The target is a DUF3253 domain-containing protein from a Planctomycetaceae bacterium. The site is a mostly helical surface with an adjoining loop, mixing charged and hydrophobic side chains. The binder is a nanobody, numbered straight along its chain rather than by an antibody scheme. Every structure and outcome here is a computational prediction, with no assay behind it.

Target: MQASDTLTPQLRDHCTQVLEAYLIRDAASRSASPDYSGWLDRITRMDGLTARDLTSAHGFLIAEGLLRFEITGRSVGLQYQVSTLGRDMLRKANATSEEDEPDARTDVEEPDTRSAA

Starting nanobody: QVQLVESGGGLVQAGGTLKLSCAASGSILRRYIMAWYRQAPGKQRELVASIFSNGGTDYADSVKGRFTISKDNAENTLYLRMNSLKPEDTAVYYCKAIRDGRRGAEEYWGQGTQVTVSS

Here is the predicted structure of the unmutated complex.
Amino acid sequence: MQASDTLTPQLRDHCTQVLEAYLIRDAASRSASPDYSGWLDRITRMDGLTARDLTSAHGFLIAEGLLRFEITGRSVGLQYQVSTLGRDMLRKANATSEEDEPDARTDVEEPDTRSAA
Amino acid sequence: QVQLVESGGGLVQAGGTLKLSCAASGSILRRYIMAWYRQAPGKQRELVASIFSNGGTDYADSVKGRFTISKDNAENTLYLRMNSLKPEDTAVYYCKAIRDGRRGAEEYWGQGTQVTVSS
């Protein structure tokens, strides 16, 4: 059986929203508790997404390594954390203006001319 | 650096309406995930409403149907319209902006604005 189309525009939007929701909740948990582990309970409900949408987004995110999971205690079940790769994906989504900017590497790698004296 | 300044808090009777604002400077809000949080005395800070980079929104169950998050990219301002306010909504309200930028994660909090709902 061939895998279904894995990244429709809708699934991409849902995956981005789910990743962003984990980032928001991570920030809330860090503010709220010094005992926060860095791991979050599964997001099971989001406005505008059905349970099936959430399941599909989690499945894609986990399979692509964009969202990490771990078993932390039996009473909690699986817990989740945005991976470095997931953060990179969000950075690429935010980088629409990056294609409008020149490559800053040529300026950043050279010493400041003020310091050459 | 983004700076966030909340305003619009105050004292209101139960059943009343308030509109909170969060003015941003230093960067354009369009590229950020934005959220409102609140913290009542002696309680943990809780997420109230979120607006994602694609414009989608999400609300805590306790405020759904009563609160509306929105942003005005031209004015660089995030809003929270609060209807049918209850004494349980009494808290300091904070706005937050998050994105992953070239230098890694960027997170900014506002200073907070007090909302007090009297019965």

Each mutant is built from, and compared with, the current lead, which at first is the starting nanobody. Swaps are always in the binder.

In CDR2, N54 hydrogen-bonds to target Q17, while in CDR3, D100 forms a salt bridge with target R87 and rests against R91. Do N54→R and D100→R weaken the predicted interaction? Yes, severely, leaving no reliable pose. Arginine at 100 would face the target's own arginines, so repulsion is plausible, though either swap could be responsible.

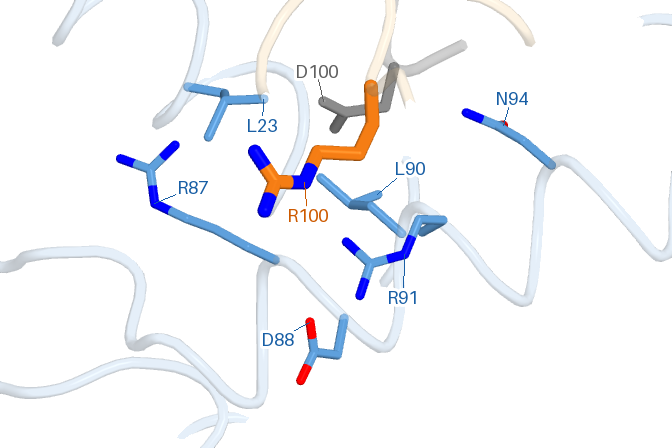
D100→R near target R87 and R91, with the old side chain in gray, the new one in orange and target residues in blue. In every panel, a dashed line is a polar contact in that particular model; some don't hold up in repeat predictions, and the text doesn't count them.

D58 in CDR2 hydrogen-bonds to the backbone of target D47, despite their like charges, and R99 in CDR3 grazes target N94. Does a mutant with D58→L and R99→Y outperform the lead in predicted binding? No, it falls far short and finds no convincing placement. Leucine cannot make that hydrogen bond, which may be part of the cost.

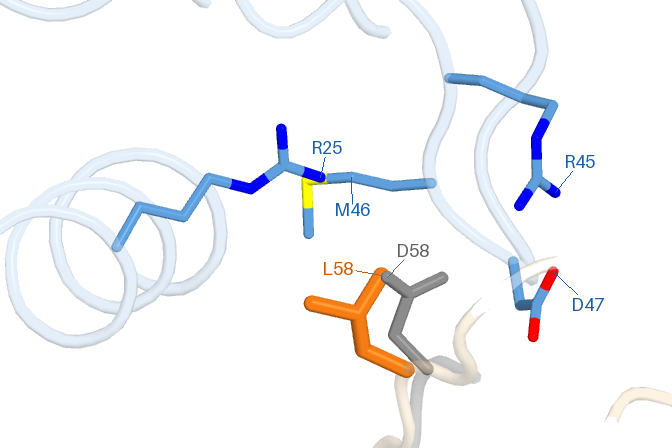
D58→L overlaid on the lead's pose, near target R25, R45, M46 and D47.

How do N54→D and Y59→S affect the modelled complex, given that N54 bonds to target Q17 and the backbone of Y59 to target R45 and D47? It is strongly destabilised, and the pose becomes uncertain. Aspartate might be unwelcome near target D13. Serine keeps the backbone groups at 59, so any harm there is probably indirect.

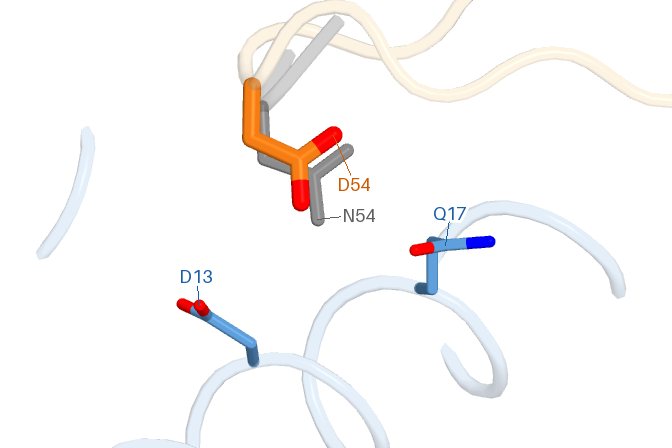
N54→D overlaid on the lead's pose, beside target D13 and Q17.

S53 in CDR2 hydrogen-bonds to target E20 through both backbone and side chain, and E107 in CDR3 pairs with target R30. Any predicted binding penalty from S53→I with E107→Y? Yes, a heavy one, with no dependable pose. Both swaps remove a polar partner for a charged target residue, and either loss could matter.

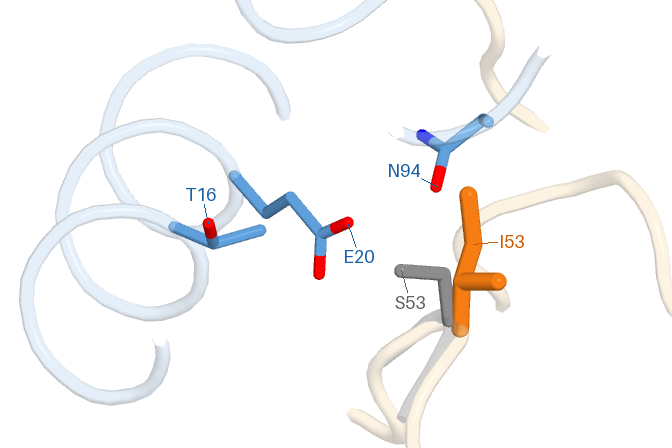
S53→I with target T16, E20 and N94.

Does S53→R alone, replacing that serine beside target E20, weaken the predicted interaction? Yes, plainly. The arginine gains a salt bridge with E20 and a hydrogen bond to target N94, but the backbone bond to E20 disappears. Perhaps the longer side chain does not seat well in this setting.

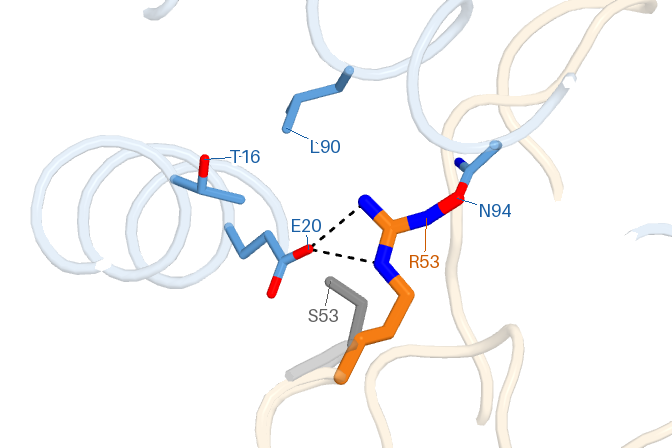
S53→R with target T16, E20, L90 and N94.

Is D58→V, at the aspartate bonded to the backbone of target D47, predicted to beat the lead? No, it does far worse, and no trustworthy pose emerges. This time the swap stands alone. As with leucine, a hydrophobic side chain seems a poor match for this polar spot.

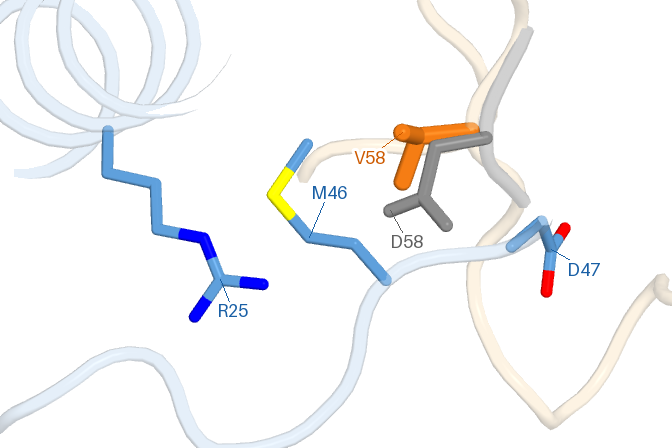
D58→V overlaid on the lead's pose, near target R25, M46 and D47.

What do S53→R and D100→E together do to the modelled complex, where the serine holds target E20 and the aspartate meets target R87 and R91? They stabilise it, and this mutant becomes the current lead. R53 now has both the backbone bond and the salt bridge to E20, and also bonds to target N94 and S97. E100 keeps the R87 bridge, adds contact with target L23 and L90, and bonds to N94 through its backbone. Binder D58, meanwhile, loses its bond to target D47.

Since S53→R alone was a setback, the glutamate's extra reach may allow a fit that suits the arginine. D100→E is not tested by itself.

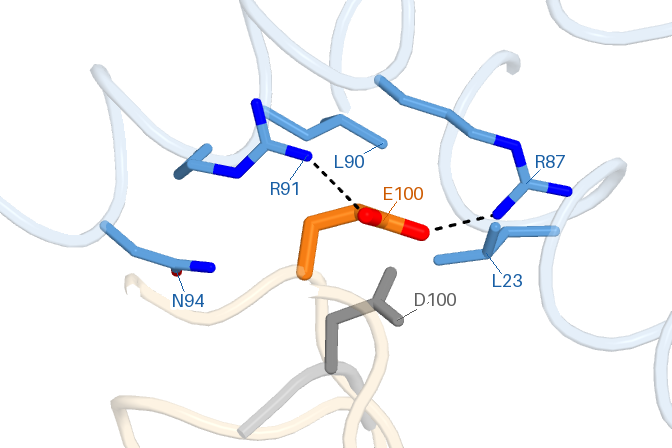
D100→E among target L23, R87, L90, R91 and N94.

Any predicted penalty from R53→W, replacing the arginine that links target E20, N94 and S97? Yes, a large one, and the binder has no clear placement. Tryptophan cannot form the salt bridge, and its rigid ring is probably hard to fit here.

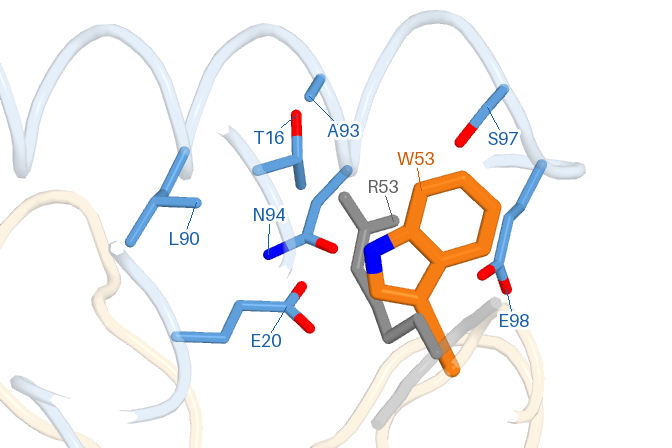
R53→W overlaid on the lead's pose, near target E20, N94 and S97.

R31 in CDR1 lies against target E98 and E101, and G56 in CDR2 just brushes target Q17. Do R31→L and G56→Y weaken the predicted interaction? Yes, greatly, with no credible pose remaining. Losing a positive charge near an acidic stretch could hurt, as could putting a ring where glycine was.

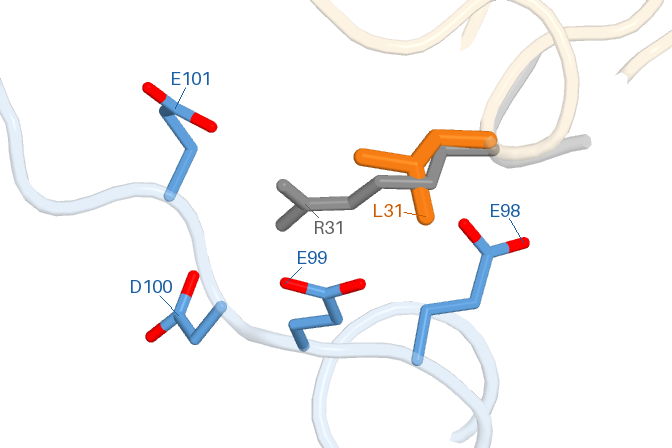
R31→L overlaid on the lead's pose, beside target E98, E99, D100 and E101.

In CDR2, S50 makes only glancing contact with target I24, while F52 sits against target Q17, E20 and A21. Does S50→T with F52→S come out ahead in predicted binding? No, it trails badly and has no settled pose. Removing the broad aromatic surface is the likelier cause, though threonine may contribute.

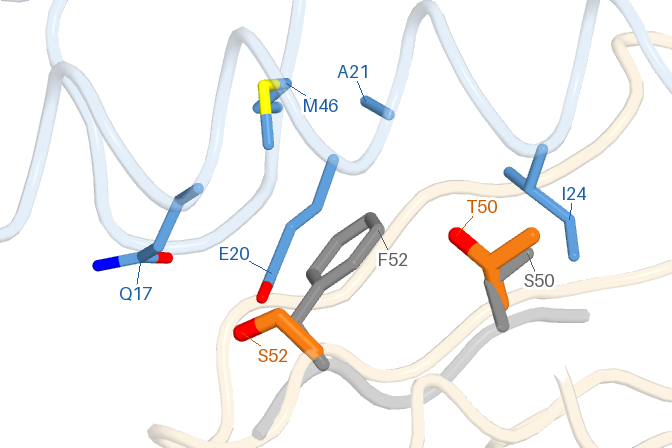
F52→S and S50→T with target Q17, E20, A21, I24 and M46.

A105 in CDR3 has no steady contact with the target. How does A105→D affect the modelled bound state? It is stabilised, and the mutant takes over as the current lead, keeping R53 and E100. The aspartate forms salt bridges with target R30 and R87. Matching charge to this basic patch apparently outweighs small losses elsewhere, such as binder A35's contact with target I24.

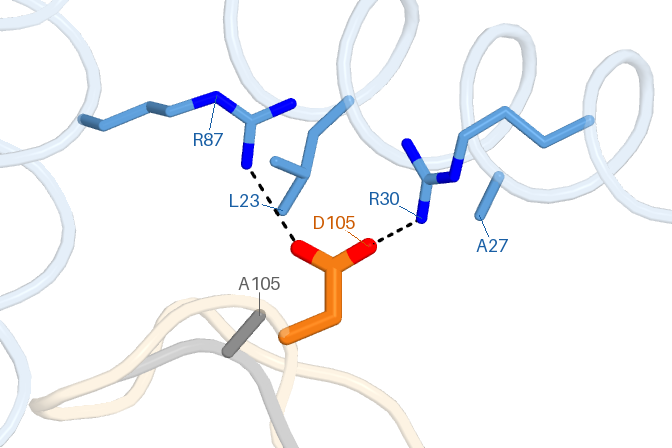
A105→D with target L23, A27, R30 and R87.

E100 bridges to target R87, leans on R91 and bonds to N94 through its backbone. Is there a predicted cost to E100→Y? Yes, a steep one. Tyrosine keeps the backbone bond and contacts target L23 and L90, but the R87 bridge goes. The pose shifts, and binder D105 trades target R30 for R91. Hydrophobic contact seems a poor substitute for charge here.

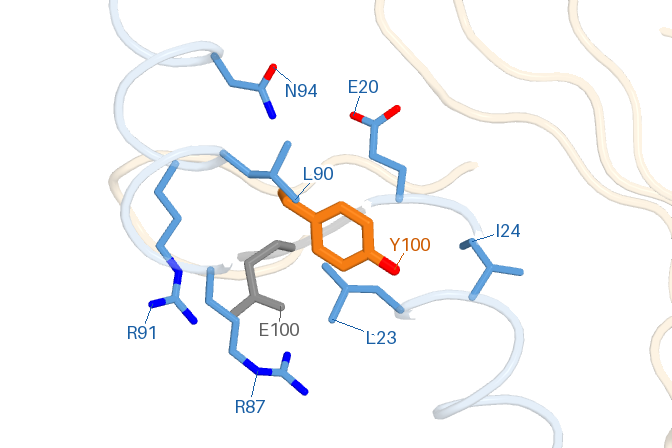
E100→Y among target L23, R87, L90, R91 and N94.

In the current lead, R31 only skims target E101. Does R31→L by itself weaken the predicted interaction? Yes, plainly. Leucine settles against target E98, while binder T57 loses its hydrogen bond to target D47. The local contacts explain little, though arginine may benefit from a longer-range attraction to the acidic stretch.

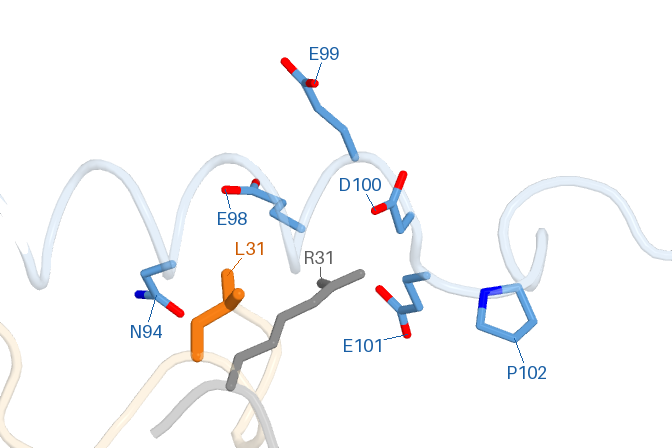
R31→L beside target E98, E99, D100 and E101.

R53 bridges to target E20 and hydrogen-bonds to N94. Is going back with R53→S predicted to improve on the lead? No, it underperforms. Serine still hydrogen-bonds to E20, but the salt bridge and the link to N94 are gone. Arginine is therefore favored in this background, although it was a liability in the starting one.

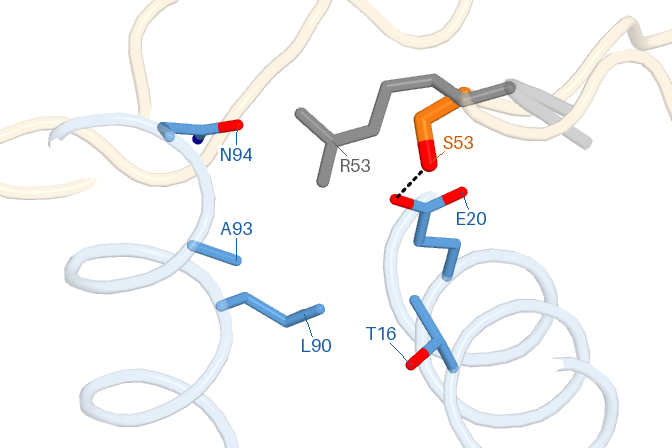
R53→S with target T16, E20, L90, A93 and N94.

I33 in CDR1 rests against target E20, and E100 engages target R87, R91 and N94. What do I33→V and E100→N do to the modelled complex? They destabilise it greatly. Valine contacts E20 and target I24, while asparagine keeps the backbone bond to N94 and touches target L90. The R87 bridge is lost and the pose moves, echoing E100→Y, though valine's share is unknown.

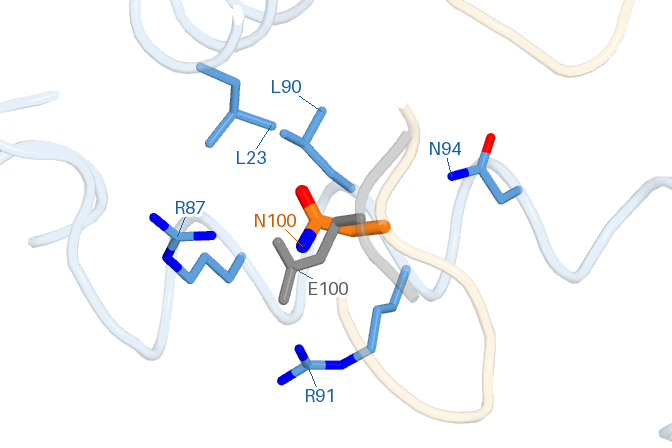
E100→N among target L23, R87, L90, R91 and N94.

D58 now forms a salt bridge with target R25. Any predicted penalty from D58→E? Yes, a large one. Glutamate touches target M46 and bonds to the backbone of D47, close to that residue's negative charge. The R25 bridge and binder T57's bond to D47 both vanish. Together with the hydrophobic swaps, this suggests that length matters as well as polarity.

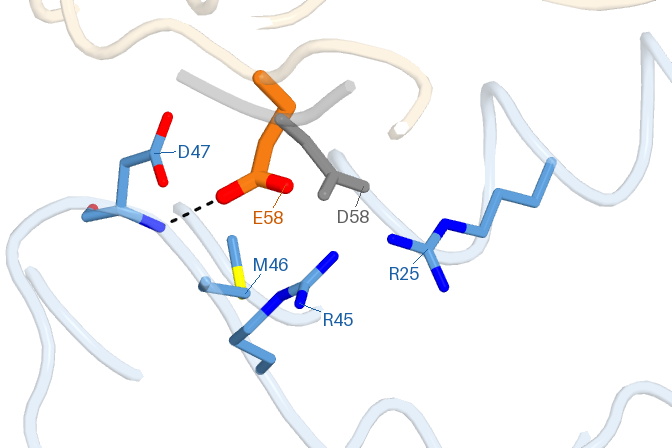
D58→E with target R25, R45, M46 and D47.

F52 covers target Q17, E20, A21 and M46, and D105 pairs with target R30 and R87. Do F52→H and D105→Q weaken the predicted interaction? Yes, sharply. Histidine hydrogen-bonds to E20 but loses Q17, and glutamine only brushes target L23 and R87. The missing salt bridges probably matter, although the smaller, more polar ring may too.

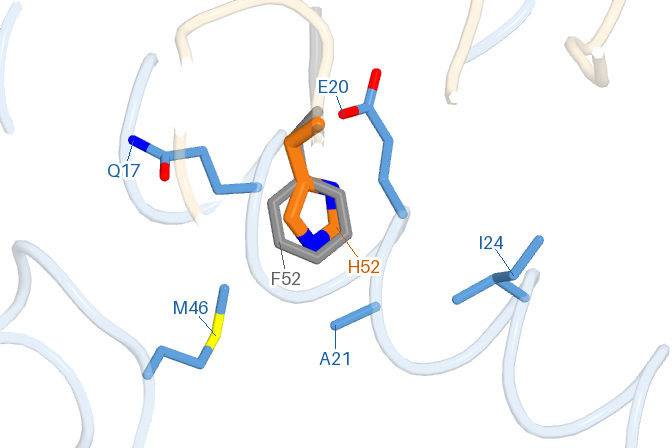
F52→H with target Q17, E20, A21, I24 and M46.

R99 lies against target N94. Does R99→Y alone outperform the lead in predicted binding? No, it is plainly worse. Tyrosine keeps that contact, but the pose shifts and binder R53 loses its salt bridge with target E20. The harm may therefore come from repositioning the binder.

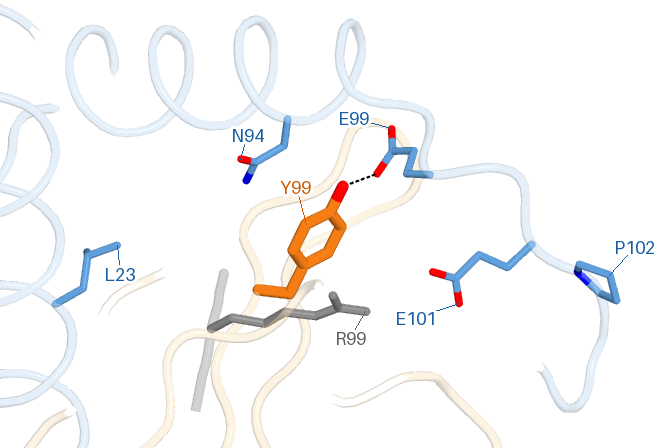
R99→Y with target L23, N94, E99, E101 and P102.

How does the modelled complex respond to R31→Y and F52→Y, where the arginine grazes target E101 and the phenylalanine spans target Q17, E20, A21 and M46? It is strongly destabilised. Y31 touches target S97, Y52 keeps the same neighbors, and the pose shifts. These contacts do not explain so large a drop, and neither swap can be singled out.

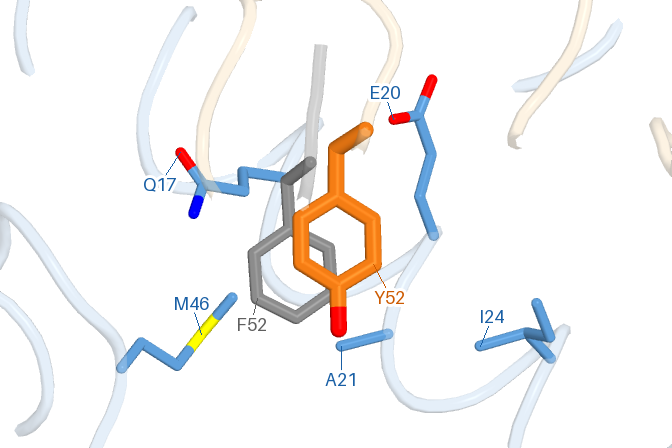
F52→Y with target Q17, E20, A21, I24 and M46.

The best design overall carries S53→R, D100→E and A105→D. It is predicted to bind far better than the starting nanobody, with a confidently modelled interface.

Final nanobody: QVQLVESGGGLVQAGGTLKLSCAASGSILRRYIMAWYRQAPGKQRELVASIFRNGGTDYADSVKGRFTISKDNAENTLYLRMNSLKPEDTAVYYCKAIREGRRGDEEYWGQGTQVTVSS

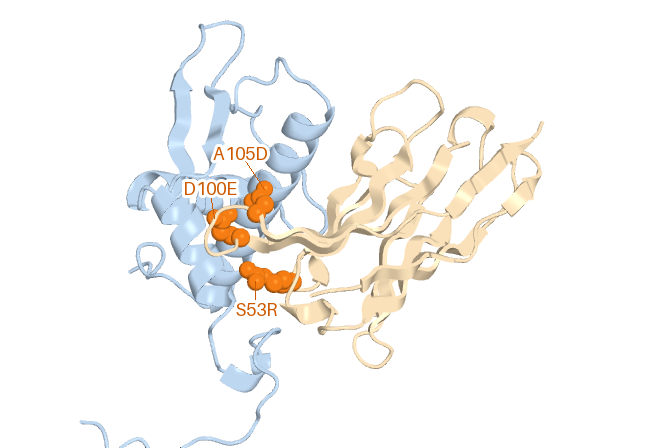
The final complex, with the target in pale blue, the binder in pale orange and the side chains that differ from the start as orange spheres.

The predictions favor acidic side chains in CDR3, with glutamate at 100 facing target R87 and R91, and aspartate at 105 reaching target R30 and R87. In CDR2 they favor arginine at 53, linking target E20 and N94, when glutamate occupies 100. They also favor a short aspartate at 58, beside target R25.

Around these charges, binder F52 covers target Q17, E20, A21 and M46, I98 meets target I24, and N54 bonds to target D13 and Q17. The case for keeping F52 and N54 is less direct, since they are only changed alongside other residues. Arginines at binder positions 31 and 99 also look worth keeping despite their modest contacts.

The predictions argue against removing the negative charge at 100 or 105, putting a bulky hydrophobe at 53, and making 58 longer or nonpolar. Overall, they favor charges of the right sign and reach, arranged around an aromatic contact.